A minibinder for an actinomycete nuclear transport factor 2 family protein

The site on this target, a nuclear transport factor 2 family protein from Actinomycetes, mixed aromatic and aliphatic side chains with acidic ones. A binder had to cover the oily surface without stranding charged groups away from water or a partner. All structures were computer models, and binding effects were predicted from their interfaces rather than measured.

Target sequence: MYRAFLAGDKDGMLALMSEDVEVRFLGQVQLRGKEEASRFFDFAGGLLRDVDFTLEEIVVHGDTAAGIWHETATTTGGRLWENHGVDVIHVRRGQVVALHENNDVRKVHEHFPPYEPGFDNSGR

Starting binder sequence: MLRFLLLLLAAELSANGIPPDPELMKELRKPMKTIQDFQKNNDKDDPEKKKEYEEAIDKAIEIIEKVEEEIKKKQQ

Predicted structure:
């Protein structure tokens, strides 16, 4: 069960998700379904190296978990990266049906171009 | 990628309404990083790196099983 998840990396993450999973980075991207999530994970996986991630706190109510986190890393351009955030994750029948993240969006925009395929409403 | 792996794992382990121990989740960082580095780099033909990878998977499983055991005790 967890052995397959650990061995699968991106595929392991996708295997935990429902087919119509919603993934939102508030103020940044909105994704629906595994195909869109997969493309975003490929993009995001190329942004950082030497990641040091800390899950500082987990709050749980029923099938909803909220993780409070901090991370440091190095961008591909060699800059130091540091961010904080909260992810609210909804699980149903053992599958993740939603992941909603808030982070310091100003830092994201300072270091990275917007993710064009999933960018919501920027053209309004 | 390590952020989403750990967050998704924590959410799955929390499905019964009891959060995993944060200190045990911190222990997962090192073996999971080793696993990711092996999968990301072209190290698959290096016997020593493959051994480290397999040990990291076993270590991560050991920690996850401790989390599950602690949650089960709290459900009583």
């Amino acid at each position: 069960m967890y052995r397959a998840f650990l061995a699968g990396d991106k595929d392991g993450m996708l295997a935990l998700m429902s087919e119509d999973v919603e993934v939102r980075f508030l103020g940044q991207v909105q994704l629906r379904g595994k195909e869109e999530a997969s493309r975003f994970f490929d993009f995001a996986g190329g942004l950082l190296r030497d990641v040091d991630f800390t899950l500082e706190e987990i709050v749980v109510h029923g099938d909803t978990a909220a993780g409070i986190w901090h991370e440091t890393a190095t961008t591909t351009g060699g800059r130091l990266w540091e961010n904080h955030g909260v992810d609210v994750i909804h699980v149903r029948r053992g599958q993740v049906v939603a992941l909603h993240e808030n982070n310091d969006v100003r830092k994201v925009h300072e270091h990275f171009p917007p993710y064009e395929p999933g960018f919501d409403n920027s053209g309004r | 990628m390590l952020r989403f792996l750990l967050l998704l794992l924590a959410a799955e382990l929390s499905a019964n309404g009891i959060p995993p121990d944060p200190e045990l989740m911190k222990e997962l960082r090192k073996p999971m990083k080793t696993i990711q580095d092996f999968q990301k780099n072209n190290d698959k033909d290096d016997p020593e790196k493959k051994k480290e990878y397999e040990e990291a998977i076993d270590k991560a499983i050991e920690i996850i099983e401790k989390v599950e055991e602690e949650i089960k005790k709290k459900q009583q």

Each mutant of the three-helix binder was made from, and compared with, the template, meaning the best design up to that point.

1. F4→W/L7→I/R29→M. In helix 1, binder F4 had touched target F25 and F41, and binder L7 target F53, W69 and D87. In helix 2, binder R29 had salt-bridged target D52 and hydrogen-bonded to T54. Carrying these mutations, the binder was predicted to attach less firmly. The tryptophan hydrogen-bonded to target E101, the isoleucine added target I89, and the methionine lay against target F53. Losing the arginine's polar bonds may have outweighed these additions, although no mutation was isolated.

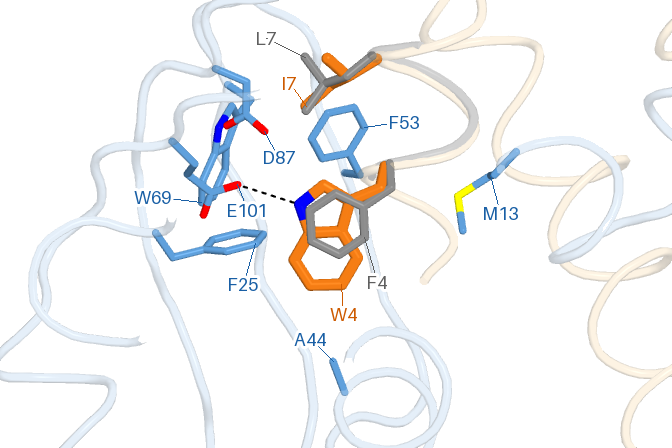
Binder F4→W/L7→I near target F25, W69 and E101, with old side chains gray, new ones orange and target residues blue. Throughout, dashed lines are the polar contacts of just the one model drawn; the text follows the consensus of the predictions, so the two can differ.

2. L2→A/L7→F/A15→L. Binder L7 had rested on target F53, W69 and D87, while binder L2 and A15 grazed target V51 and G62, respectively. The predicted outcome against the template was a large loss. No reliable bound arrangement emerged, possibly because a rigid ring crowded the leucine's space at position 7.

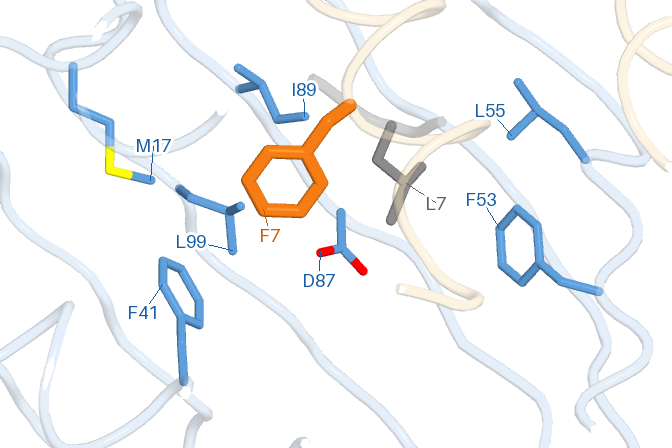
Binder L7→F, overlaid on the template's pose, near target F53, D87 and I89.

3. K26→T/R29→S. Binder K26 had brushed target T54, and binder R29 had bonded to target D52 and T54. Under these mutations, computed affinity went down. Neither new residue kept a lasting contact, and the binder shifted, separating its F4 from target F25. The short side chains probably could not reach the target strand.

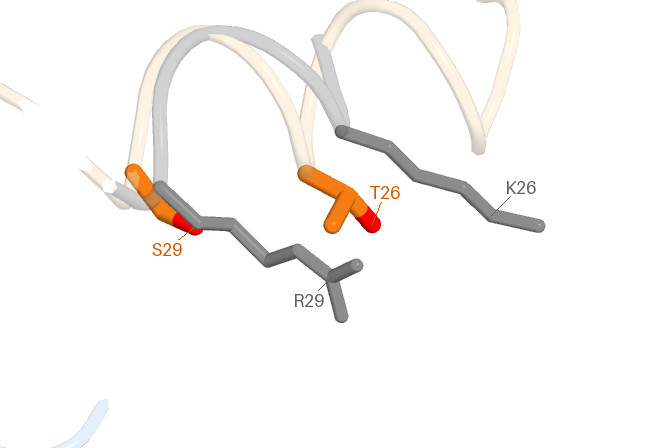
Binder K26→T/R29→S, with the template overlaid on the new pose.

4. L8→D/E12→P. In helix 1, binder L8 had nestled among target M13, M17 and V96, and binder E12 against target L16. This mutant was expected to bind far worse. It could not be placed with confidence. Burying a carboxylate among oily residues and interrupting a helix with proline were both plausible causes.

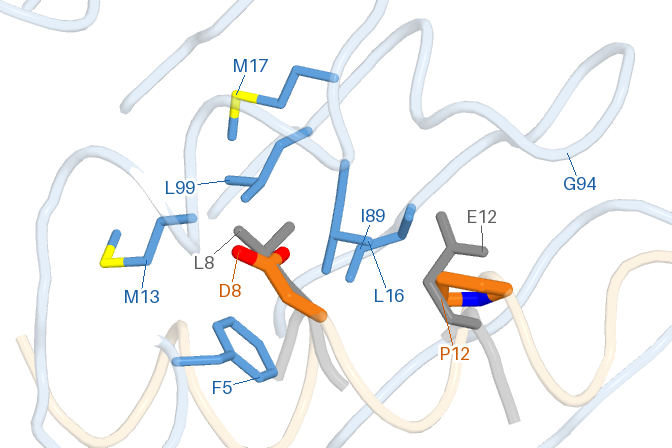
Binder L8→D/E12→P near target M13, L16 and M17.

5. L5→E/K26→L/I57→V. Binder L5 had touched target F5, D9 and M13, binder K26 had skimmed target T54, and binder I57, in helix 3, had met target R3. In silico, these mutations sharply lowered affinity. The pose was uncertain, but glutamate likely suited neither the nonpolar patch nor the acid beside it.

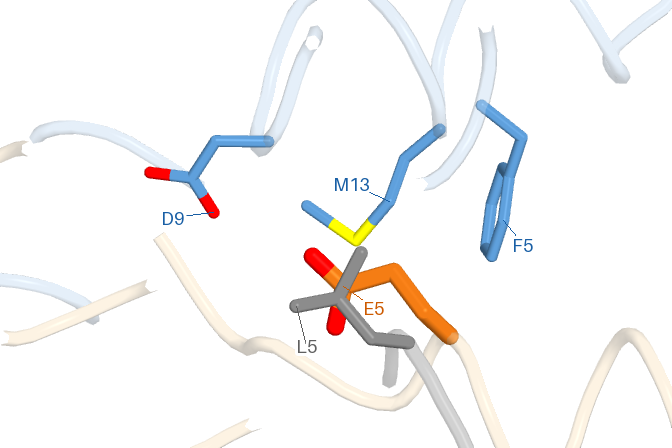
Binder L5→E, overlaid on the template's pose, near target F5, D9 and M13.

6. A10→D/I18→V. Binder A10 had lightly touched target L55 and I58, as had binder loop residue I18 with target V60. According to the model, the pair likely diminished binding greatly. No dependable complex resulted. The aspartate may have been trapped against aliphatic side chains that offered nothing to replace its water.

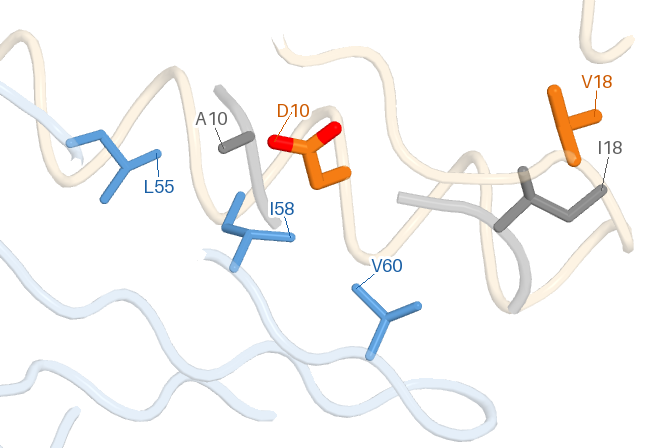
Binder A10→D/I18→V near target L55, I58 and V60.

7. R3→E/Q36→S/E68→R. Binder R3 had lain on target F53 and W69 and salt-bridged E71 and E101. Binder Q36 and E68 had hydrogen-bonded to target D9 and Y2, respectively. With these mutations, the binder was predicted to hold less firmly. The new glutamate sat close to target E71, the serine lost contact, and binder R68 kept the bond to target Y2. Replacing attraction with repulsion at position 3 probably contributed.

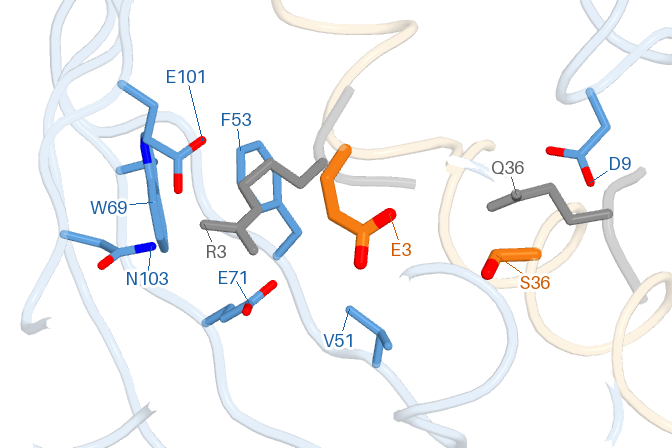
Binder R3→E/Q36→S near target D9, F53, E71 and E101.

8. L9→N/K33→R/I61→K. Binder L9 had leaned on target Y2 and F5, binder K33 had grazed target D50 and V51, and binder I61 had touched target R3. Relative to the template, the computed result was a heavy loss. No trustworthy pose was found. An amide against aromatic rings, or a lysine facing arginine, could have been responsible.

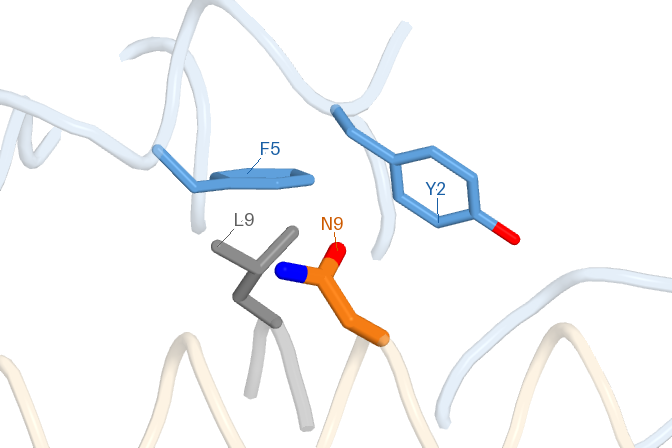
Binder L9→N near target Y2 and F5.

9. S14→D/A15→E/I61→V. At the end of helix 1, binder S14 had met target V60, and binder A15 had brushed target G62. Binder I61 had touched target R3. Under these mutations, modelled affinity fell steeply. The binder's placement was unresolved, though two new acids near target D63 may have been repelled.

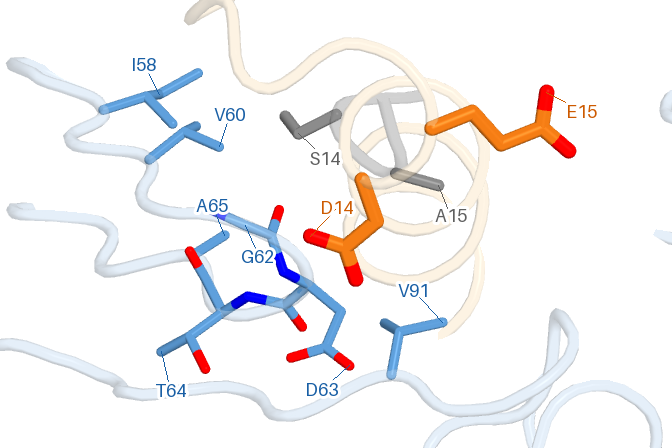
Binder S14→D/A15→E, overlaid on the template's pose, near target V60, G62 and D63.

10. R29→M/Q36→K. Binder R29 had bonded to target D52 and T54, and binder Q36 to target D9. This mutant was expected to bind about equally well. In a shifted pose, the methionine lay on target T54 and L55, the lysine touched target V51, and binder R3 gained a salt bridge to target D87. New contacts apparently offset those lost.

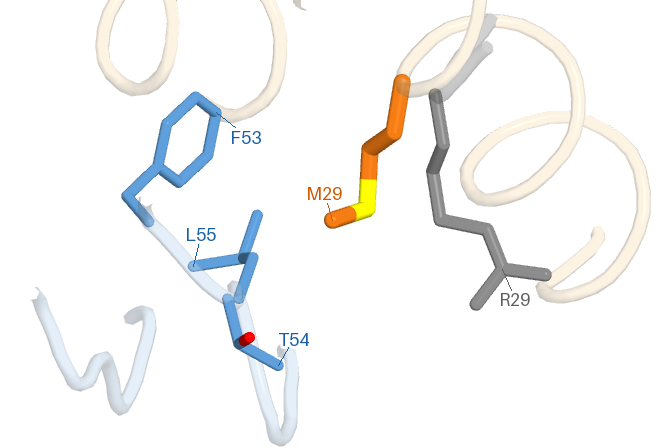
Binder R29→M near target F53, T54 and L55, with the template overlaid on the new pose.

11. R3→Y/Q39→F/I57→K. Binder R3 had engaged target F53, W69, E71 and E101, binder Q39 the backbone of target A7, and binder I57 target R3. In silico, affinity was essentially unaltered. The binder moved, with the tyrosine on target F53 and L55, the phenylalanine on target A7 and G8, and the lysine on target L6. Fresh packing may have compensated for the salt bridges, and tyrosine, unlike glutamate, brought no repelling charge.

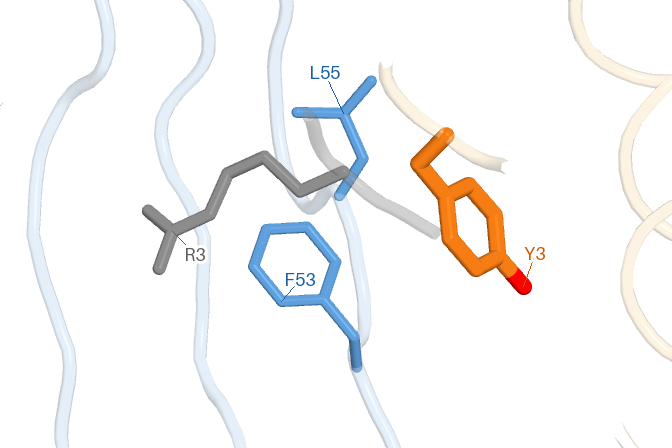
Binder R3→Y near target F53 and L55, with the template overlaid on the new pose.

12. G17→V/P20→F. In the loop after helix 1, binder G17 had skimmed target V60 and G62, and binder P20 had rested on target I58. The model suggested greatly diminished binding. It gave no convincing pose. Glycine and proline favor distinctive backbone shapes, so replacing them may have distorted the turn.

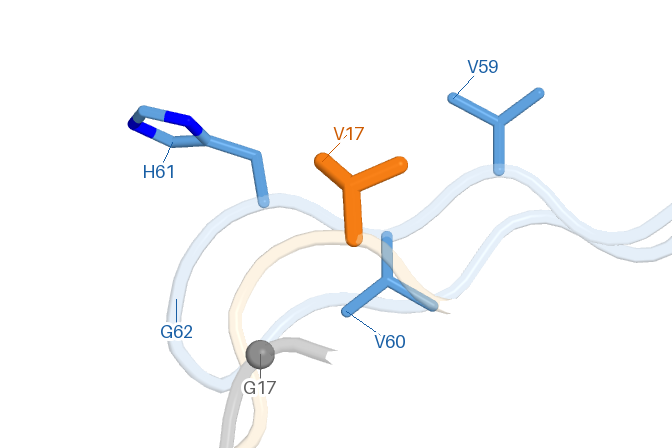
Binder G17→V, overlaid on the template's pose, near target V60, H61 and G62.

13. F4→I/S14→N. Binder F4 had contacted target F25 and F41, and binder S14 target V60. Carrying this pair, the binder was predicted to attach far less firmly. Its contacts could not be reliably assigned. The smaller, branched isoleucine perhaps filled the aromatic pocket poorly, although the asparagine could also have mattered.

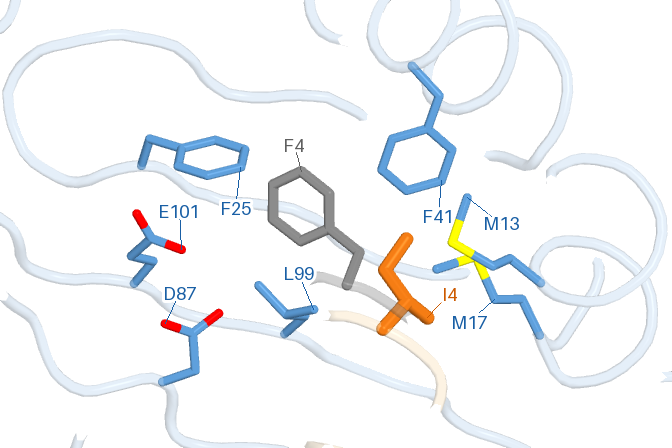
Binder F4→I, overlaid on the template's pose, near target F25, F41 and L99.

14. L5→I/Q39→N/I57→L. Binder L5 had touched target F5, D9 and M13, binder Q39 had bonded to the backbone of target A7, and binder I57 had met target R3. The predicted outcome against the template was a large loss. No credible complex emerged, and the contacts did not explain why such conservative mutations cost so much.

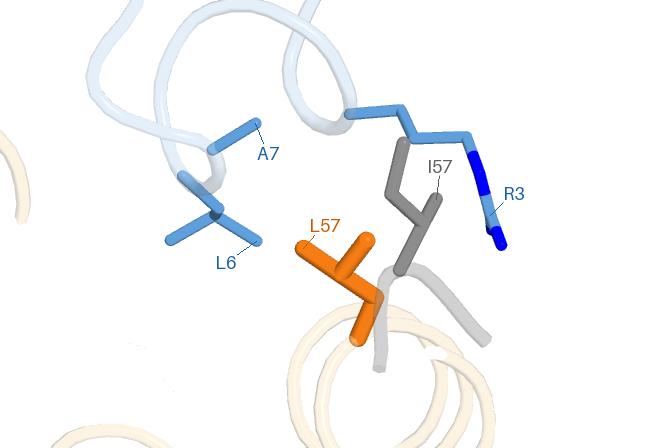
Binder I57→L near target R3, L6 and A7.

15. F4→W/L8→Y. Binder F4 had sat against target F25 and F41, and binder L8, one turn along, against target M13, M17 and V96. Under these mutations, predicted affinity went up, and the mutant became the template. The pose shifted. The tryptophan kept both aromatic partners, added target M13, I89 and L99, and hydrogen-bonded to target D87. The tyrosine touched target L16, V91 and V96 and hydrogen-bonded to the backbone of G94. Both rings probably helped by pairing nonpolar bulk with a donor group. Mutant 1 had carried the same tryptophan, bonded instead to target E101, so its value may have depended on the accompanying mutations.

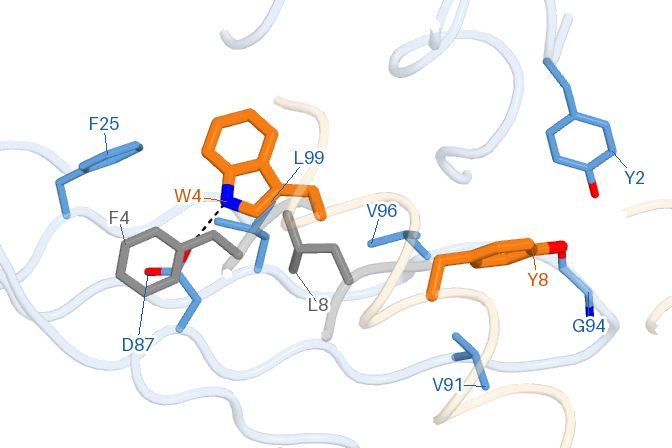
Binder F4→W/L8→Y near target F25, D87, V91 and G94, with the preceding template overlaid on the new pose.

16. L7→I/R29→Q/Q39→H. In the new template, binder L7 had touched target I58, A65, G67, D87 and I89, binder R29 had no stable partner, and binder Q39 had bonded to the backbone of target A7. According to the model, these mutations likely enhanced binding, and they were kept. The isoleucine exchanged target I58 for L55, the glutamine hydrogen-bonded to the backbone of target L55, and the histidine only grazed target A7 and D50. Binder A10 and M25 picked up target I58. Unlike in mutant 1, replacing the arginine sacrificed no salt bridge, which may partly explain the difference.

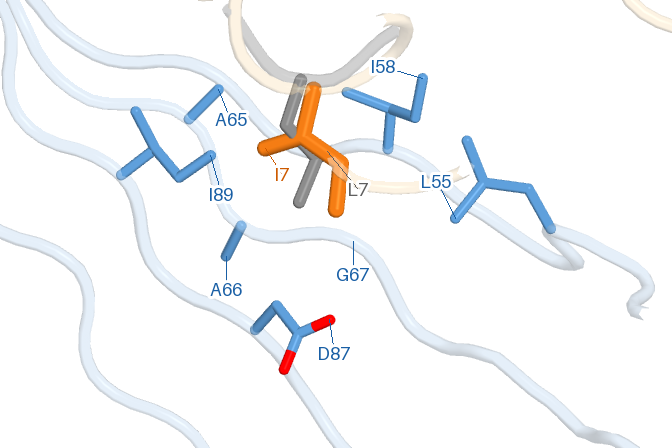
Binder L7→I near target L55, A65, G67 and I89.

Mutant 16 was the best design overall. It carried F4→W/L7→I/L8→Y/R29→Q/Q39→H and was predicted to bind far better than the start, with a confidently modelled interface.

Final binder sequence: MLRWLLIYLAAELSANGIPPDPELMKELQKPMKTIQDFHKNNDKDDPEKKKEYEEAIDKAIEIIEKVEEEIKKKQQ

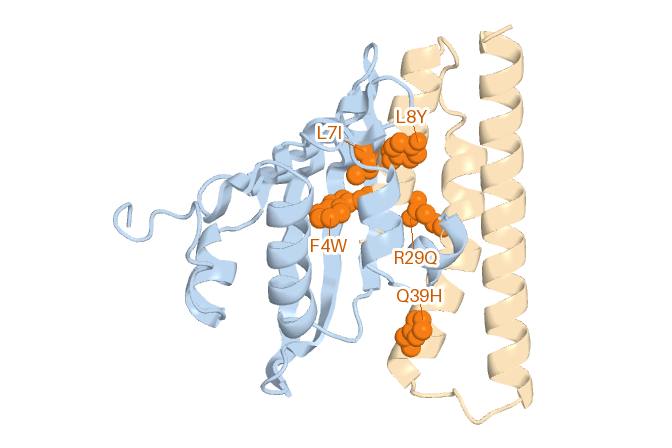
The whole final complex, with the target pale blue, the binder pale orange and side chains that differ from the start as orange spheres.

The predictions favored an interface carried by binder helix 1. Its core paired large aromatic hydrogen-bond donors, W4 directed at target D87 and Y8 at the backbone of target G94, with aliphatic side chains at binder positions 2, 5, 6 and 7. Arginine at position 3 matched target E71, D87 and E101, although tyrosine was tolerated in one combination. Support came from binder Q29 and Q36 bonding to target backbone, and from helix 3 isoleucines covering the target's first helix.

The predictions disfavored mutants with acids at binder positions 3, 5, 8, 10, 14 or 15, asparagine at 9, proline within helix 1, or bulky replacements for the loop's glycine and proline. Shape also seemed to matter, since mutants with isoleucine at 4 or 5, or phenylalanine at 7, fared poorly. Every mutant combined several mutations, so these preferences for individual positions remained inferences.